# Editing a nanobody against a WGR domain-containing protein

The starting design is a 122-residue nanobody (VHH) that sets CDR3 against the β-strands of its target, a WGR domain-containing protein from Methylococcaceae, while CDR1 and CDR2 gather around a target loop. All structures are computer models, and every effect on binding is predicted from them rather than measured.

Target sequence: MLTPVAYLEARDPARNIHRAYSIAYGQDLFGNWIVETTYGRIGAKGRTIVTIVGNEDEALKYVQKSLKRRQTAPKRIGVGYENRQS

Starting nanobody: QVQLVESGGGLVQPGGSLRLSCAASGFIPHILTMGWYRQAPGKQRELVARFFPGGGTEYADSVKGRFTISGDNAKNTVYLQMNSLKPEDTAVYYCNAVRYSLGFKPTEYDYWGQGTQVTVSS

Here is the predicted structure of the unmutated complex.
């Protein structure tokens, strides 16, 4: 079962920036620990990447690292990600 | 993509037993559930048993107490033990796997095996 952690959007229409990001983690049917990240343009299907990790702690560390990278977005792309979790 | 390989079907007398196997291969890490459906001639495909993460199970009322679904995580395989078989159990049995992706929108993908014939007849 996958636990959703965050859904984030970064928007700057003047520079045509419409980016979405989501991240979840959990176990699949066979007990593998995974982290699922999805990114792409808001409204599109996006690109989903699945990373297999060794245990829950590794999954949570991966999630925290990924979310910290989104926090540096203003310095990297000139616009920040905002949480749109519903 | 997930590929499903079924085995274990056949001809058996009433009261007999069969064990079906369904091995999943391909892009396995996203599988949420696996289970068995069956379809008798002229009838709609119906759920028989479903296996969930954490070992949870679901059964059709018609098979409770006679059929047991189980998993072997090391082999990415789900089994259906069918005991006390009746002529009414005669059908093609299909393995099903549901792959789940949260993505930007939660999406479920169903995968089906080719089916295996189970015939219960004297």

Numbering runs sequentially along each chain and follows no antibody scheme. Binder I31, M34, F51 and P53 meet target L29, while I28, M34 and framework N73 and N76 meet target F30. In CDR3, S101 and the backbone of L102 and G103 hydrogen-bond to target E36, and F104 lies across the strands. All edits are to the binder, and each candidate is compared with the incumbent, the best design so far.

## 1. F27W, S101R, L102F and F104E

In the incumbent, F27 of CDR1 rests on target V50. In CDR3, S101 bonds to target E36, L102 lies against target L2 and P4, and F104 covers target Y7, A20 to S22, T38 to G40, K45 and G46.

The candidate ranks far worse and yields no reliable pose. Placing a charge on a partly nonpolar patch may be costly, but the edits cannot be separated.

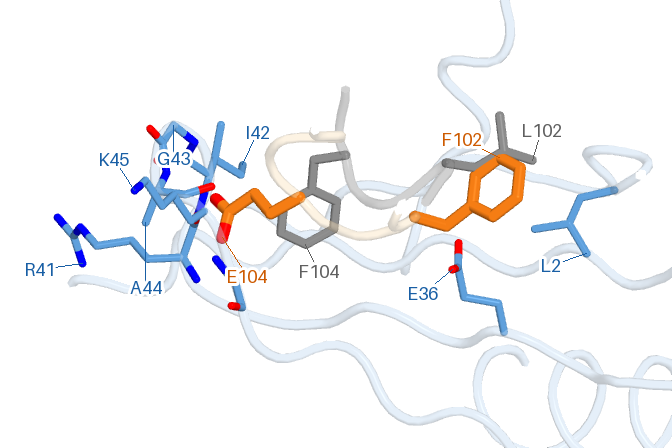
F104E and L102F overlaid on the incumbent's pose near target L2, E36 and R41 to G46, with old side chains gray, new ones orange and target residues blue. Here and below, any dashes link polar atoms that lie close in one sampled model; some don't hold up in repeat predictions, and the text doesn't count them.

## 2. F104Y

This edit adds a hydroxyl to the ring that sits among target Y7, A20, T38 and their neighbors.

Computed binding drops sharply, and the binder cannot be placed with confidence. The site may lack room or a hydrogen-bond partner for the hydroxyl.

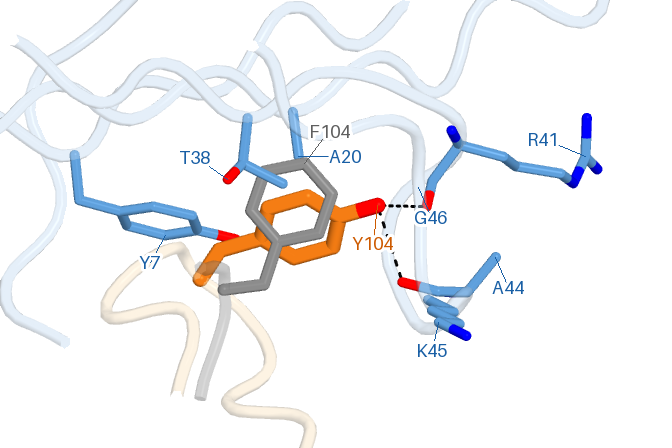
F104Y beside target Y7, A20, T38, R41 and A44 to G46.

## 3. F52W

F52 in CDR2, which only grazes target L29, becomes the larger tryptophan.

The prediction is essentially level, and the incumbent stays. W52 also just brushes L29, so its extra surface seems to go unused. Elsewhere, binder F27 leaves target V50.

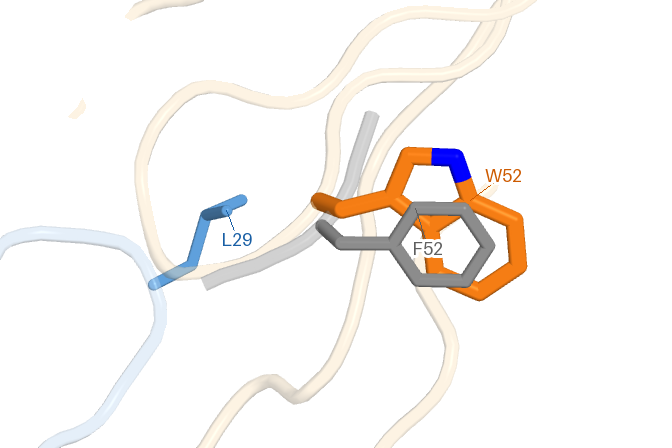
F52W beside target L29.

## 4. L32S

L32 in CDR1 makes only glancing contact with target M1 and L29. Serine makes the position small and polar.

The candidate comes out ahead in the prediction and becomes the incumbent. S32 scarcely touches L29, but binder R99 now forms a salt bridge with target E36. The benefit may be indirect, with the loops settling differently once a little-used leucine is gone.

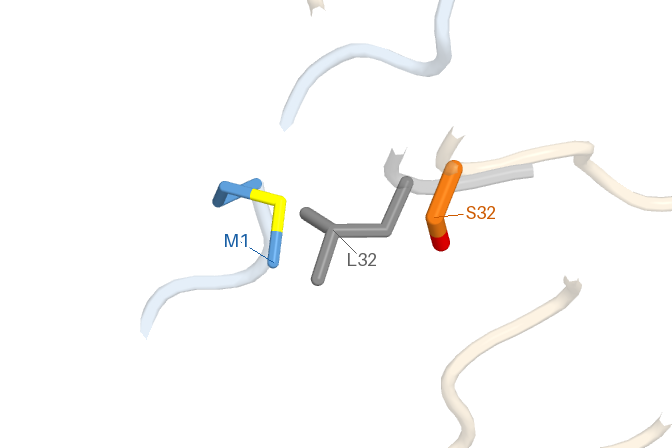
L32S beside target M1.

## 5. F51L, F52Y, S101G and F104Q

In CDR2, F51 leans on target L29 and F52 skims it. In CDR3, S101 bonds to target E36 and F104 spans the patch around target A20 and T38.

The result is a large predicted loss, with no dependable pose. Removing the ring at 104 is a plausible cause, though the other edits may contribute.

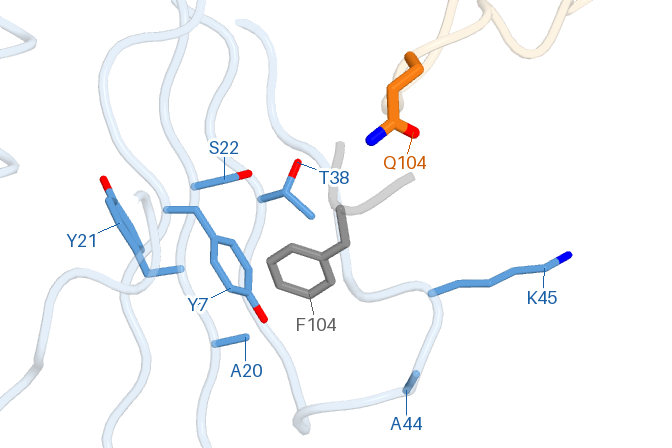
F104Q overlaid on the incumbent's pose near target Y7, A20 to S22, T38, A44 and K45.

## 6. F104W

Tryptophan replaces the phenylalanine lying between the target's strands and its K45–G46 loop, keeping the position aromatic but enlarging it.

This candidate falls far behind in the prediction, and its placement is uncertain. The indole may be too large for the site.

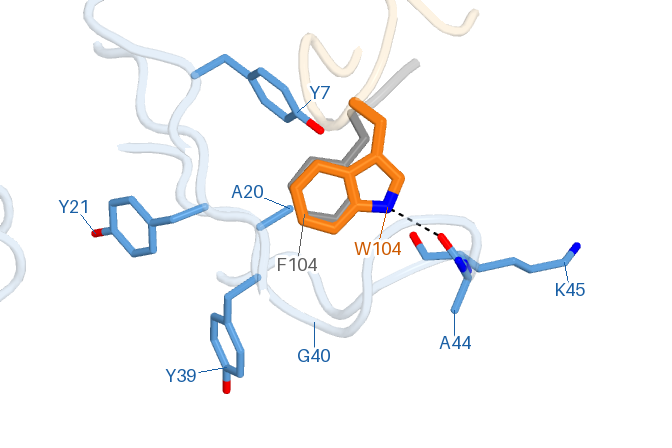
F104W among target Y7, A20, Y21, Y39, G40, A44 and K45.

## 7. H30G

In the incumbent, H30 of CDR1 rests against target I34. Glycine removes the side chain altogether.

The edit is predicted to improve binding and is carried forward with L32S. The G30 backbone hydrogen-bonds to target D28, although the salt bridge from binder R99 to target E36 disappears. Glycine's small size and flexibility probably let the main chain approach the target loop.

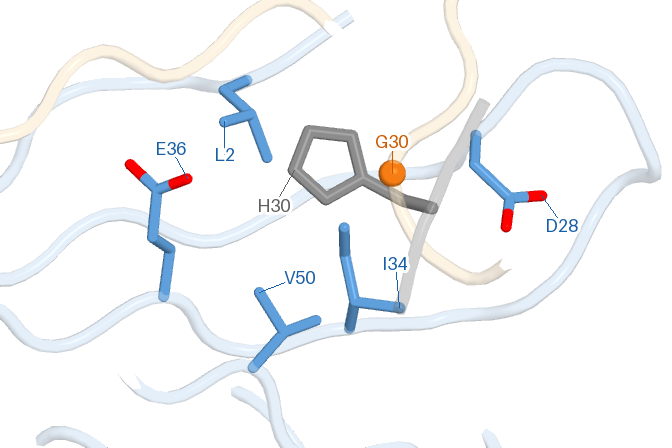
H30G near target L2, D28, I34, E36 and V50.

## 8. F104W

Tryptophan is now tested with G30 in place. The F104 it replaces still covers its patch, including target Y21 and S22.

Computed binding again goes down steeply. This time there is a pose, in which W104 keeps target Y7, A20, T38 to G40, K45 and G46 but misses Y21 and S22. The larger ring apparently cannot seat as phenylalanine does.

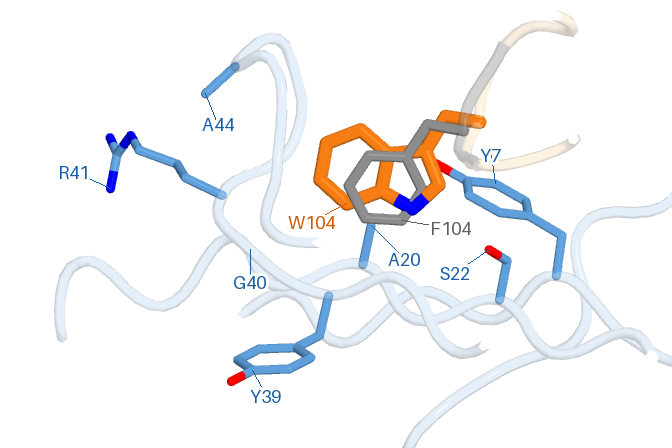
F104W among target Y7, A20, S22, Y39 to R41 and A44.

## 9. I28F, P53V, G54E and R99Y

I28 in CDR1 now only brushes target D28 and F30, and P53 in CDR2 contacts target L29. Neither G54 in CDR2 nor R99 in CDR3 has a steady partner.

The candidate ranks better, and all four edits join the incumbent. Binder F28 packs against target F30, V53 reaches target M1, D28 and L29, E54 lies against target M1, and Y99 hydrogen-bonds to target E36. Putting underused positions to work probably explains the predicted gain, but no single edit can be credited.

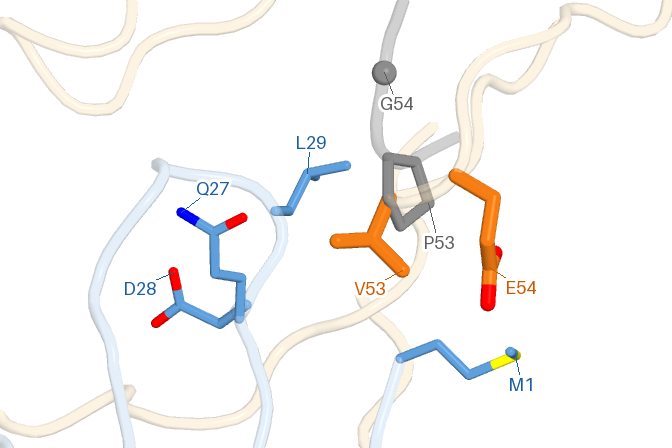
P53V and G54E beside target M1 and Q27 to L29.

## 10. F104W

The tryptophan edit is applied to the new incumbent, where F104 retains its contacts from target Y7 across to G46.

It comes out behind in the prediction, plainly though less severely than before. W104 gains a hydrogen bond to the backbone of target A44 but again misses Y21 and S22, and binder G103 loses its backbone bond to target S22. The new bond does not seem to repay the poorer fit.

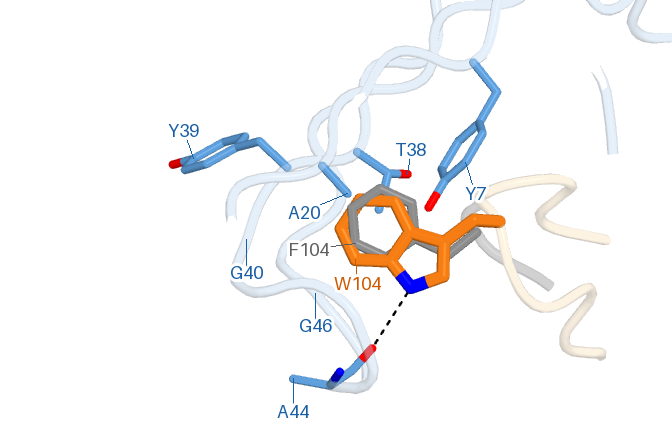
F104W among target Y7, A20, T38 to G40, A44 and G46.

## 11. K105R

K105 in CDR3 has no lasting contact with the target, and arginine preserves its positive charge.

Computed binding is about unchanged, so lysine stays. R105 finds no steady partner either, which fits a side chain outside the interface.

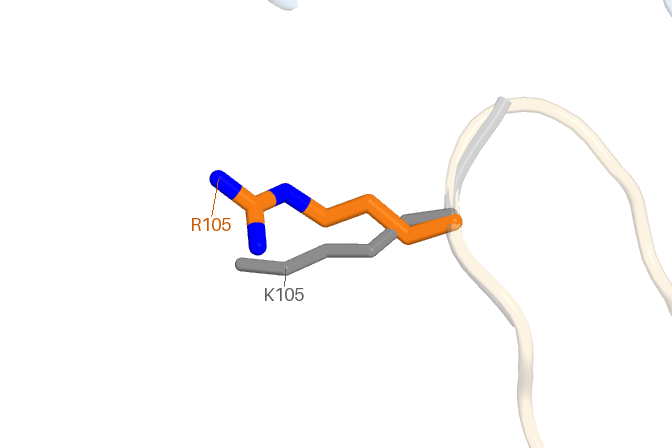
K105R, with no target residue close enough to draw.

## 12. F104V

Valine keeps position 104 hydrophobic but removes the ring that reaches across target A20 to S22 and T38 to G40.

The candidate ranks far worse. V104 touches only target Y7, A20 and T38. Hydrophobicity alone appears insufficient, and together with the tyrosine and tryptophan results this suggests a site closely matched to a phenyl ring.

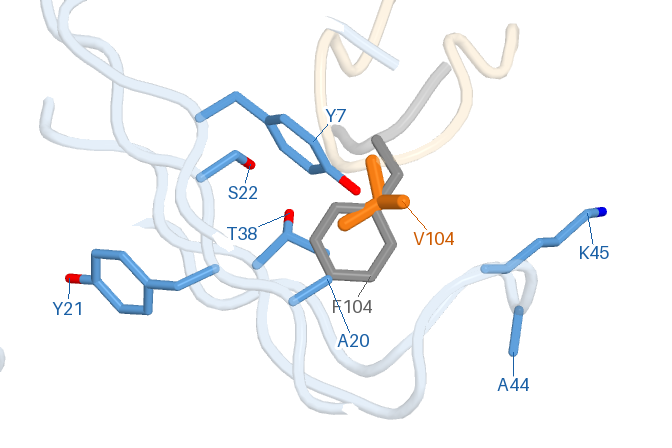
F104V among target Y7, A20 to S22, T38, A44 and K45.

## 13. S101N

S101 in CDR3 hydrogen-bonds to target E36. Asparagine is also polar, but longer.

The edit is predicted to impair binding. N101 turns to target T48, packing against it and forming a hydrogen bond, while binder Y109 gains a bond to target K45. These apparently do not replace the short hydroxyl's link to the charged E36.

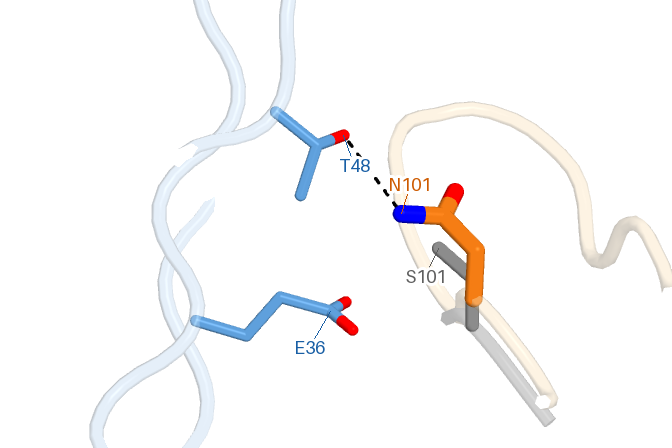
S101N beside target E36 and T48.

## 14. T33S

T33 in CDR1 lies at the fringe of target L29, and serine removes its methyl group.

The two designs rank about equally, and threonine is retained. S33 is just as marginal to L29, so the methyl probably contributes little.

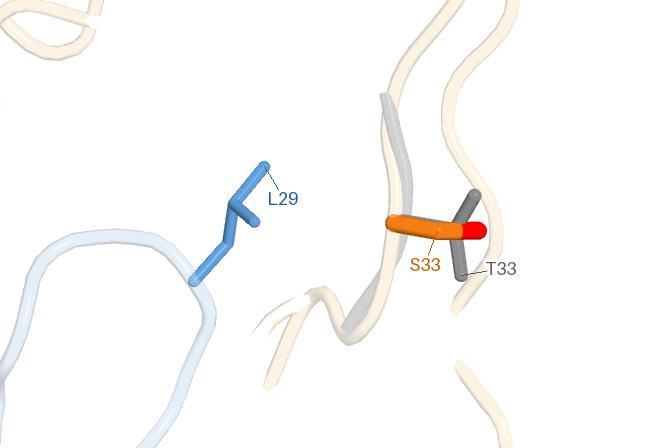
T33S beside target L29.

## 15. G30Y

A large aromatic side chain replaces the CDR1 glycine whose backbone bonds to target D28.

A large predicted loss follows. Y30 packs against target M1, L2, Q27, D28 and I34 and bonds to the backbone of M1 and L2. However, the D28 hydrogen bond is gone, binder P29 leaves target I52, and binder Y99 loses target E36. The ring seems to win its contacts by displacing more useful ones.

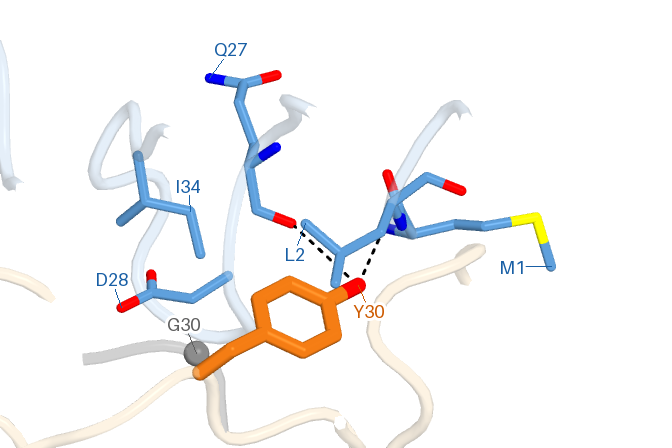
G30Y among target M1, L2, Q27, D28 and I34.

## 16. L102N

L102 in CDR3 lies against target L2 and P4, with its backbone bonded to target E36. Asparagine is similar in size but polar.

Computed binding goes down. N102 keeps the backbone bond but trades L2 and P4 for target A24. Target M1 loses binder V53, while gaining contact with binder Y100 and a backbone hydrogen bond from binder E54. The likely cost is the lost hydrophobic packing.

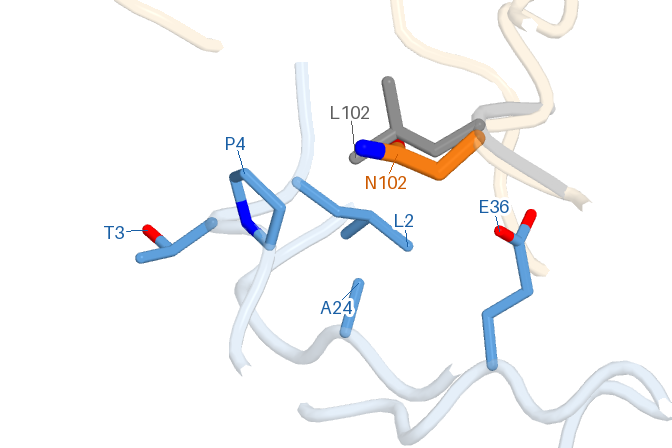
L102N near target L2 to P4, A24 and E36.

## 17. G30L

Leucine puts a branched, nonpolar side chain on G30, the binder's backbone link to target D28.

The candidate finishes far behind in the prediction. L30 contacts target L2 and I34, but the D28 bond and the bond from binder Y99 to target E36 both vanish, as with tyrosine. Since histidine also ranks below glycine, bulk here probably hinders close approach.

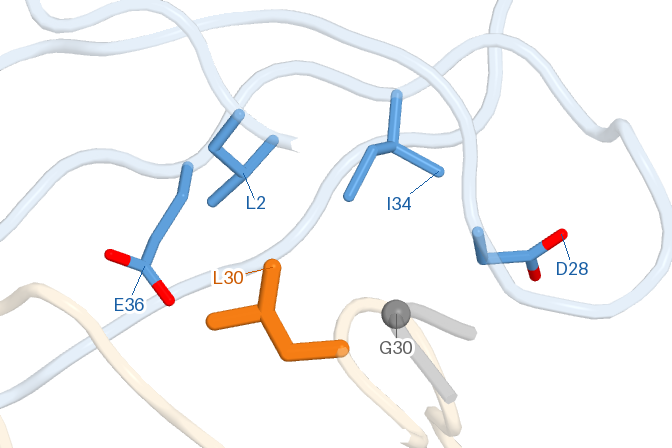
G30L near target L2, D28, I34 and E36.

## The best design and what the target favors

The best design is candidate 9, carrying I28F, H30G, L32S, P53V, G54E and R99Y. It ranks far better than the start, and its predicted interface is moderately confident.

Final nanobody: QVQLVESGGGLVQPGGSLRLSCAASGFFPGISTMGWYRQAPGKQRELVARFFVEGGTEYADSVKGRFTISGDNAKNTVYLQMNSLKPEDTAVYYCNAVYYSLGFKPTEYDYWGQGTQVTVSS

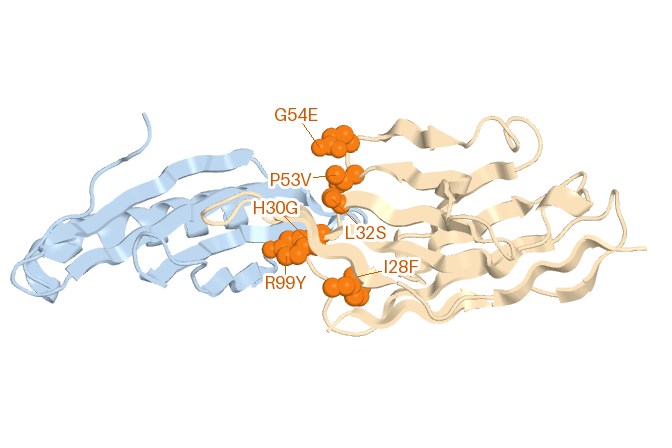
The whole final complex, with the target pale blue, the binder pale orange and side chains that differ from the start as orange spheres.

On the target's strands, the predictions favor phenylalanine at binder position 104, over the patch around target Y7, A20 to S22 and T38 to G40. Beside it, they favor hydrophobic leucine at 102 against target L2 and P4, and serine at 101 bonding to target E36. That glutamate also accepts hydrogen bonds from binder Y99 and the CDR3 backbone.

At the target's D28–F30 loop, the predictions favor glycine at binder position 30, whose backbone reaches D28, and serine over leucine at 32. Binder I31, M34, F51 and V53 give target L29 nonpolar cover, and binder F28 meets target F30, although F28, V53, E54 and Y99 are supported only as a group. Conservative edits at binder positions 33, 52 and 105 make little predicted difference.

The changes to avoid, by these predictions, are a larger, smaller or more polar residue at 104, bulk at 30, and asparagine at 101 or 102, even where the replacement makes new contacts of its own.